Target, a 6-carboxy-5,6,7,8-tetrahydropterin synthase from unclassified Candidatus Omnitrophota (possibly one domain of it): MYEISIEDEFSAAHFLKLYDGSWERRHGHNWKVSVVVRSDTLDSMEVVVDFEALKPNLKKVLSEFAHICFNDHPEFKGGRKNPSTENIAKLIHDRLKVNFKSKTARLVKVTVCETPDACASYYPNR

Starting nanobody, numbered sequentially along the chain: QVQLVESGGGLVQAGGSLRLSCAASGRLDDIIWMGWFRQAPGKEREFVAVVFVSTGVTDYAHSVKGRFTISRDNAKNTVYLQMNSLKPEDTAVYYCAVLRSNGDHDSYAYWGQGTQVTVSS

Predicted structure:
Amino acid sequence: MYEISIEDEFSAAHFLKLYDGSWERRHGHNWKVSVVVRSDTLDSMEVVVDFEALKPNLKKVLSEFAHICFNDHPEFKGGRKNPSTENIAKLIHDRLKVNFKSKTARLVKVTVCETPDACASYYPNR
Amino acid sequence: QVQLVESGGGLVQAGGSLRLSCAASGRLDDIIWMGWFRQAPGKEREFVAVVFVSTGVTDYAHSVKGRFTISRDNAKNTVYLQMNSLKPEDTAVYYCAVLRSNGDHDSYAYWGQGTQVTVSS
Repeated sequence: MYEISIEDEFSAAHFLKLYDGSWERRHGHNWKVSVVVRSDTLDSMEVVVDFEALKPNLKKVLSEFAHICFNDHPEFKGGRKNPSTENIAKLIHDRLKVNFKSKTARLVKVTVCETPDACASYYPNR
Repeated sequence: QVQLVESGGGLVQAGGSLRLSCAASGRLDDIIWMGWFRQAPGKEREFVAVVFVSTGVTDYAHSVKGRFTISRDNAKNTVYLQMNSLKPEDTAVYYCAVLRSNGDHDSYAYWGQGTQVTVSS
């Protein structure tokens, strides 16, 4: 079994609904994103997936979120869902999966860090 | 409505420095970030630098990291871009931008008219 990963980053603001029902003050982060892909076999180039295909897909996905406030994004608008780091990781995973094309490799984890020391990961169910 | 006026552009030799200024006026409550974007002839507008107002967190395009510094003066509602070690590739129209919240999970970007920066070799 083989594993590869790529990283990228973007900046955006968010603010969360607190336990008392009030909203915190809006603030921005430099979000670091890590994507992990696995395969039991290698393709015809002897890779899991081509980095030159995977990296632009991630960059395109992150361009949707760069310099926005996540609370304005349709996924979170109206306060239906908190744009927590966990929910942002899942949203990024779901966007990547739309254009992820491999017969043998799978997206296994997306990790998003709001600061270098505070990260959340989404693991899609198999 | 937010109005943005850029200044400080001009012609400079490669390796030189320029400082861009952007004066903001109008509705200045609830600004999320202030930033700089640029557009070279025949290219799409690209991100340069941003500062988030509430936290002071900054971000930069990879191509300008270590050379450009964004800063702001809250008292004057002004954002600056200090551009050092300029290269011919930095030649573009530089636009100031502001993202402002309307308070209901909705926000709008406002743009200045731009200032030309030309870097000669």

The site on the target comprised strand residues S11 to A13 and H27 to N30, loop residues F15, W23, R25, R26 and H67 to C69, and the helical D72. The nanobody's CDR2 lay across the strands, CDR1 met R26 and H67, and CDR3 reached W23, I68 and D72. All structures and effects here came from a prediction model, and real binding may differ.

## Trial 1: S54E

Binder S54, in CDR2, hydrogen-bonded to the backbone of target R26. With glutamate there, the predicted effect was positive, and the variant became the working design. E54 lay against target R25 and formed a salt bridge, so the longer, acidic side chain probably gained by reaching a charge that serine left unused.

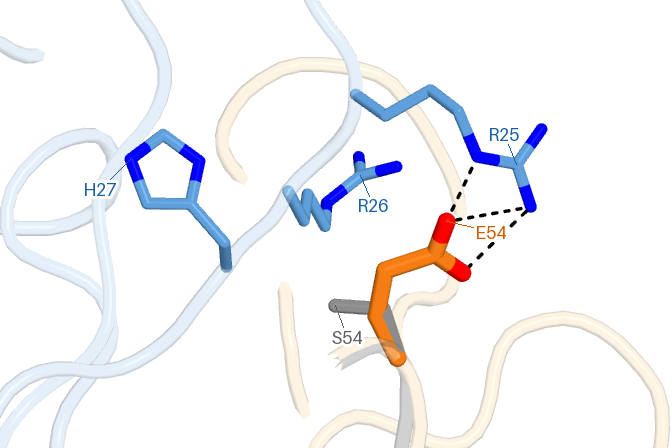
S54E beside target R25, R26 and H27, with the old side chain gray, the new one orange and target residues blue. Throughout, dashed lines are the polar contacts of just the one model drawn; only those that persist from model to model count as bonds in the text.

## Trial 2: V57N/L99Q

Binder V57, in CDR2, only grazed target G28 and N30, while L99, in CDR3, rested on target I68. The pair of edits was expected to give a much weaker binder. The model could not place the nanobody reliably. Putting a polar amide against I68 may have been costly, but this trial could not separate the edits.

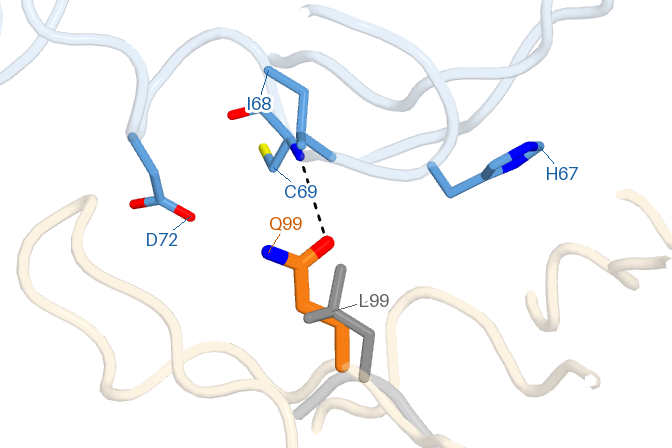
L99Q with target H67, I68, C69 and D72.

## Trial 3: L99I

This edit exchanged the binder leucine touching target I68 for its isomer. The predicted effect was strongly negative, and no dependable complex emerged. Since size and hydrophobicity were preserved, shape was the likely problem: isoleucine branches next to the backbone and may not fit the same space.

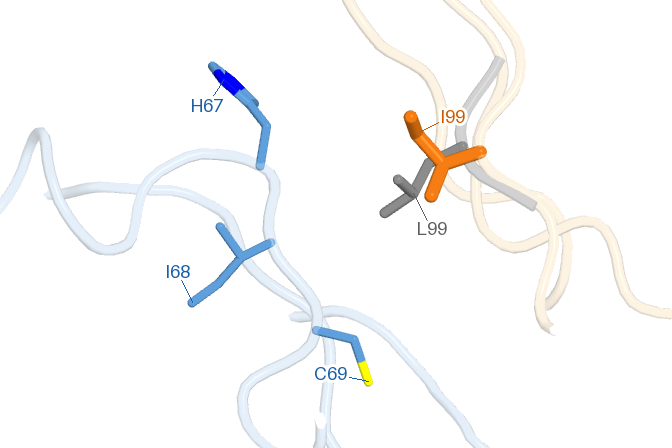
L99I near target H67, I68 and C69.

## Trial 4: L99V/D106N

Binder L99 met target I68, and D106, also in CDR3, hydrogen-bonded through its backbone to target D72. A much weaker binder was predicted, again with an uncertain pose. Valine shares isoleucine's early branch and is shorter, which made it the natural suspect, although D106N could have contributed.

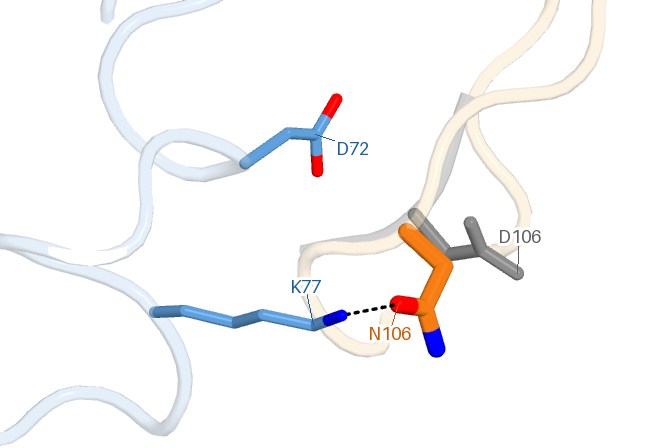
D106N with target D72 and K77.

## Trial 5: F52L/S107Y

The ring of binder F52 covered target S11, A12, A13 and G28, and S107 held target D72 through both backbone and side chain. Changing them together had a strongly negative predicted effect. The model found no convincing arrangement. Leucine may have covered that patch of small residues poorly, or tyrosine may have been too large to replace serine's short hydrogen bond.

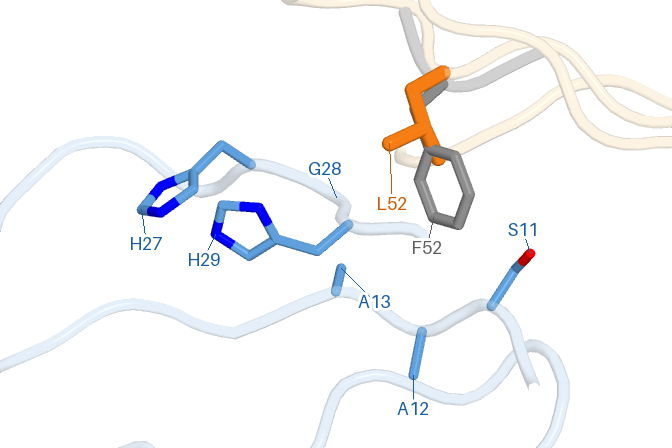
F52L, with the variant laid onto the earlier design's pose, near target S11 to A13 and H27 to H29.

## Trial 6: S101L/H105L

In the binder's CDR3, S101 touched and hydrogen-bonded to target R26, and H105 lay against target F15, W23 and N71. The variant was expected to be a stronger binder and became the working design.

L101 now met F15, and L105 contacted F15, W23 and G78. Binder I32 also picked up target C69, while the backbone bond from binder D106 to target D72 disappeared. Burying the aromatic patch under nonpolar side chains plausibly outweighed the lost hydrogen bonds, though neither leucine could be credited alone.

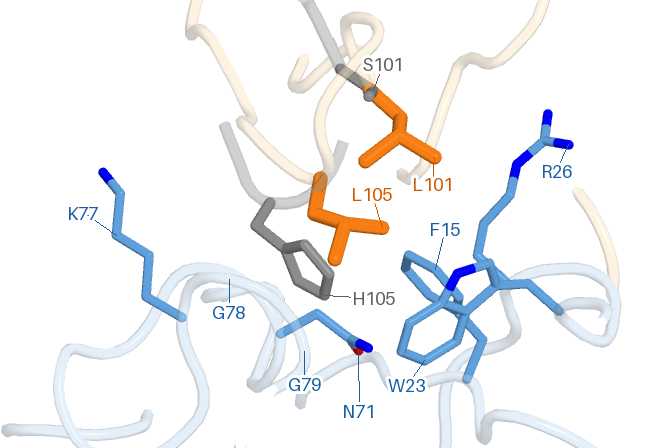
S101L/H105L among target F15, W23, R26, N71 and G78.

## Trial 7: D30E/I31E

In CDR1, binder D30 lay along target R26 in a salt bridge, and I31 just brushed the same arginine. Here the predicted effect was strongly negative. Neither glutamate made much contact with R26, and binder S107 lost its backbone bond to target D72. Extra acid near an arginine apparently did not help without the geometry to pair with it.

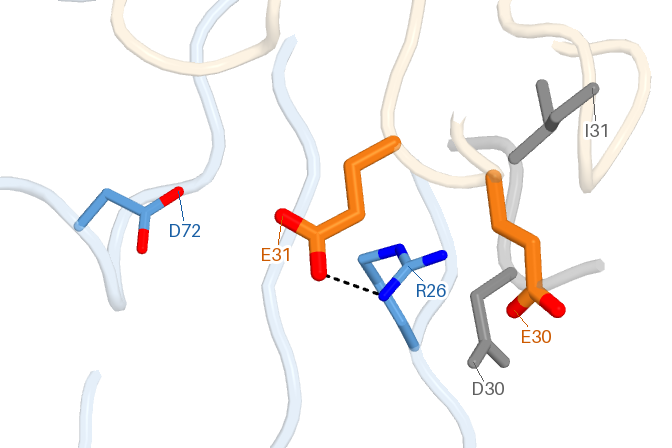
D30E/I31E with target R26 and D72.

## Trial 8: L105F/D106W

Binder L105 touched target F15, W23 and G78, while D106 now formed a salt bridge with target K77 but sat close to the like-charged D72. With aromatics at both positions, the design was expected to be a weaker binder. F105 kept the leucine's partners and added N71 and G79, and W106 leaned on K77. Broader contact thus brought no benefit, perhaps because the rings crowded the loop.

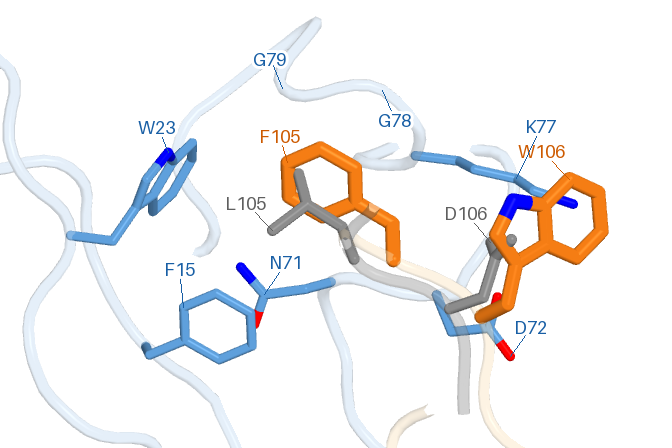
L105F/D106W among target F15, W23, N71, D72, K77, G78 and G79.

## Trial 9: E54S/L105G

Binder E54 paired with target R25, and L105 covered target F15, W23 and G78. The prediction was for a much weaker binder. S54 returned to the backbone of target R26, and G105 only skimmed target D72. Giving up both a salt bridge and the cover over the aromatic patch probably explained the drop.

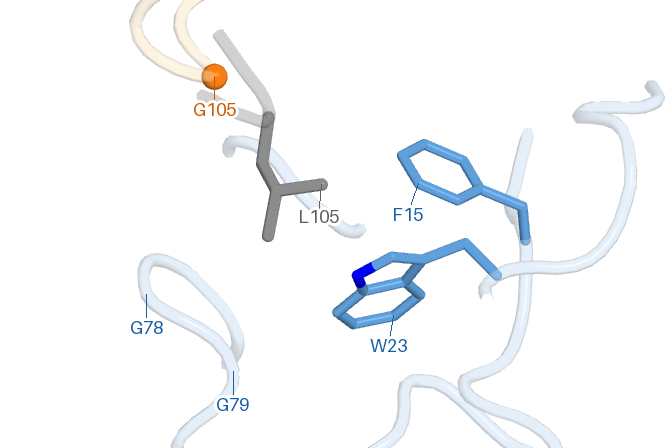
L105G beside target F15, W23, G78 and G79.

## Trial 10: D30Q/D59W

Binder D30 made its salt bridge with target R26, and D59, in CDR2, sat against target S11, hydrogen-bonding to it and to H67. The predicted effect was strongly negative, leaving no trustworthy pose to inspect. Tryptophan seemed an awkward substitute in a compact polar site, but the loss of charge at binder position 30 was not tested separately.

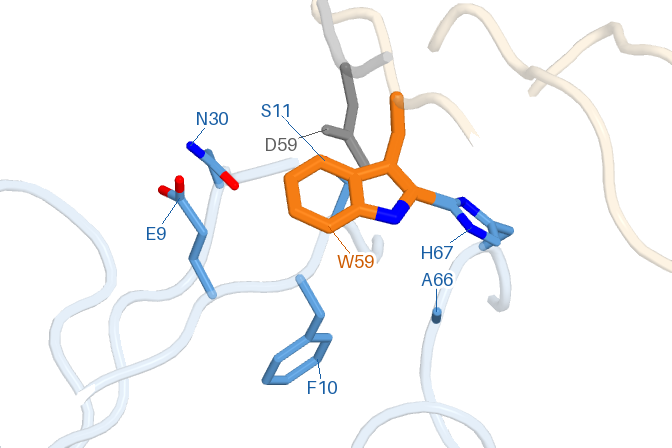
D59W with target E9, S11, N30 and H67.

## Trial 11: L105I/D106N

Binder L105 lay on target F15, W23 and G78, with D106 between target D72 and K77. This variant was expected to bind more weakly. I105 kept the same partners, N106 hardly engaged D72 or K77, and binder S107 lost its backbone bond to D72. A small shift of CDR3, caused by either edit, could account for that.

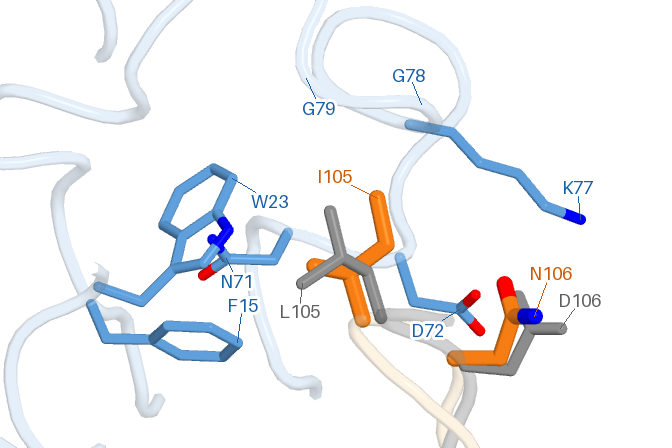
L105I/D106N among target F15, W23, D72, K77 and G78.

## Trial 12: D59N

This edit swapped acid for amide at the binder aspartate bonded to target S11 and H67. Its predicted effect was strongly negative. N59 retained the contact and hydrogen bond with S11 but lost the bond to H67. The carboxylate, a charged and stronger acceptor, was probably needed to engage serine and histidine together.

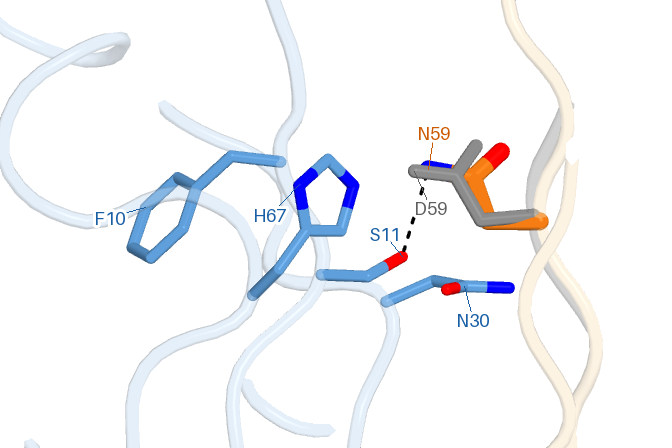
D59N near target F10, S11, N30 and H67.

## Trial 13: V57N

Binder V57 had only glancing contact with target G28, H29 and N30. Asparagine there was expected to give a weaker binder, even though it hydrogen-bonded to N30 and binder E54 gained contact with target R26. The new bond may not have repaid the cost of taking an amide out of water. The milder loss also suggested that L99Q had contributed to the outcome of trial 2.

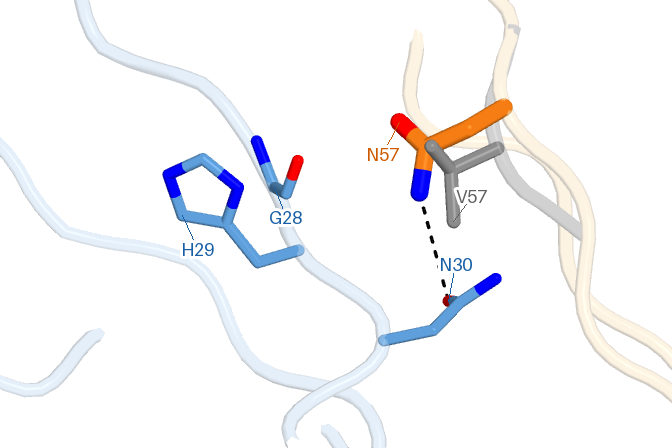
V57N beside target G28, H29 and N30.

## Trial 14: D30N/D106A

These edits removed the binder's acids at the salt bridges with target R26 (D30) and K77 (D106). The predicted effect was essentially neutral, and the working design stayed as it was.

N30 of the binder still touched R26 and hydrogen-bonded to it, while A106 only grazed target D72. Binder E54 added a salt bridge to R26, and V57 settled against target G28. Those gains, along with relief of the repulsion from D72, may have offset the lost charge pairs.

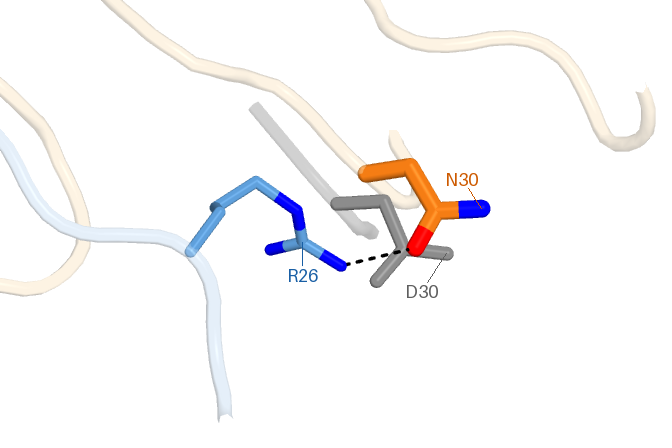
D30N next to target R26.

## Trial 15: E54S

Here the binder glutamate paired with target R25 was reverted on its own. The result was expected to be a weaker binder. Serine again bonded to the backbone of target R26, supporting the value of the salt bridge. Because trial 9 had fallen further, its additional loss pointed to L105G.

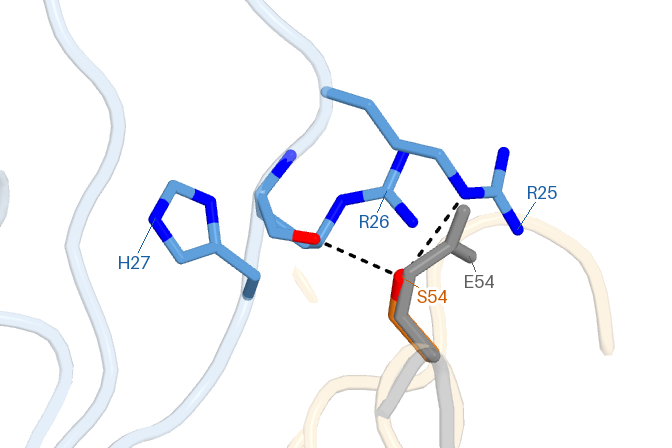
E54S with target R25, R26 and H27.

## Trial 16: E54M/L101N

Binder E54 met target R25, and L101 rested against target F15. Replacing both had a strongly negative predicted effect, and the nanobody's position became uncertain. Methionine offered length without charge, and asparagine offered a polar group to an aromatic ring, so either or both could have been responsible.

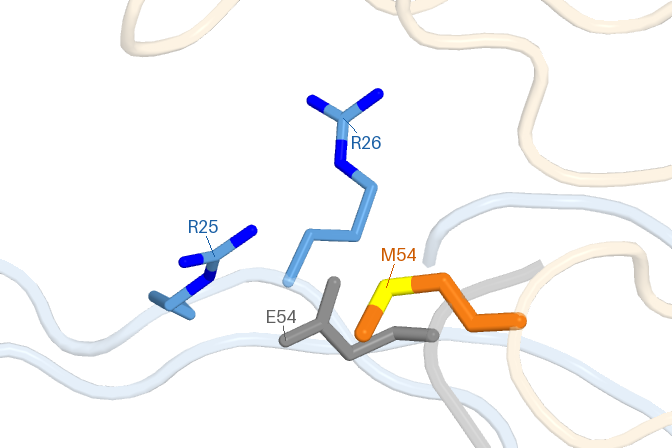
E54M near target R25 and R26.

## Trial 17: V57I/D106S

Binder V57 skimmed target G28, H29 and N30, and D106 paired with target K77 while lying near D72. The predicted effect was positive, and both edits entered the working design. I57 remained in light contact with the same residues, and S106 only brushed D72. Removing the like-charge repulsion may have helped, but the contacts did not clearly explain the gain or assign it to either edit.

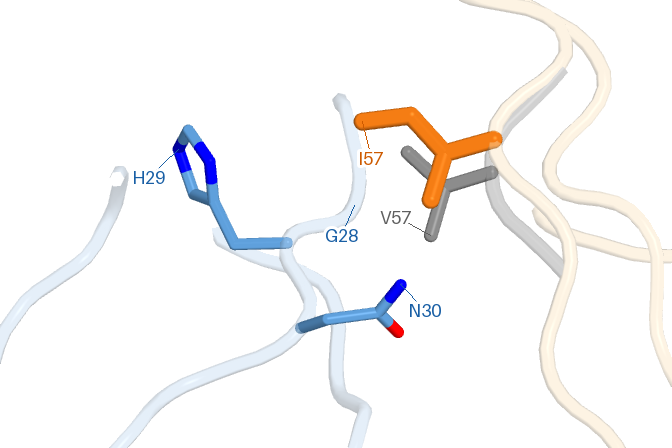
V57I beside target G28, H29 and N30.

## The final design

The best design overall came from trial 17 and carried S54E/V57I/S101L/H105L/D106S. It had a confidently modelled interface and was expected to be a much stronger binder than the start.

Final sequence: QVQLVESGGGLVQAGGSLRLSCAASGRLDDIIWMGWFRQAPGKEREFVAVVFVETGITDYAHSVKGRFTISRDNAKNTVYLQMNSLKPEDTAVYYCAVLRLNGDLSSYAYWGQGTQVTVSS

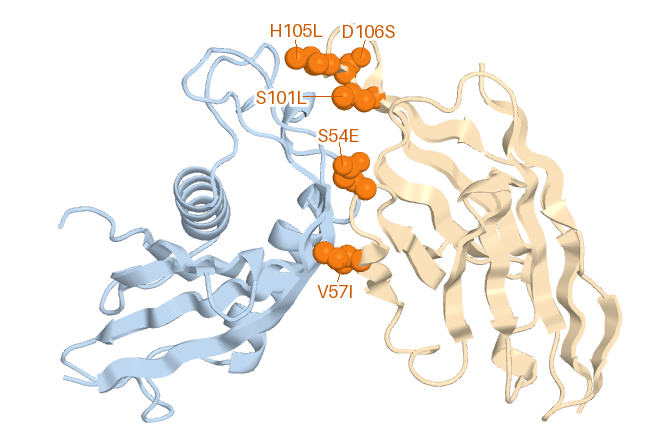
The whole final complex, with the target pale blue, the binder pale orange and side chains that differ from the start as orange spheres.

## What the target wanted

The predictions favored nonpolar cover for the target's hydrophobic loop residues: binder leucines at 101 and 105 over F15 and W23, and leucine specifically at 99 against I68. They also favored well-placed acids, with binder E54 at target R25 and D59 at target S11 and H67. Binder D30 paired with target R26, though asparagine was tolerated there alongside D106A.

The final interface also used binder F52 over the target's strands, S107 at D72, I32 at R26 and C69, W33 and F47 at H67, and backbone bonds from I31 to R26 and T58 to target N30. None of these was varied alone. At the edge, the predictions favored a nonpolar residue at binder position 57 and, in combination with it, a small neutral one at 106.

They argued against early branching at 99, neutralizing 59, stripping the side chain from 105, paired glutamates at 30 and 31, and paired aromatics at 105 and 106. An added contact or hydrogen bond was not in itself enough to improve predicted binding.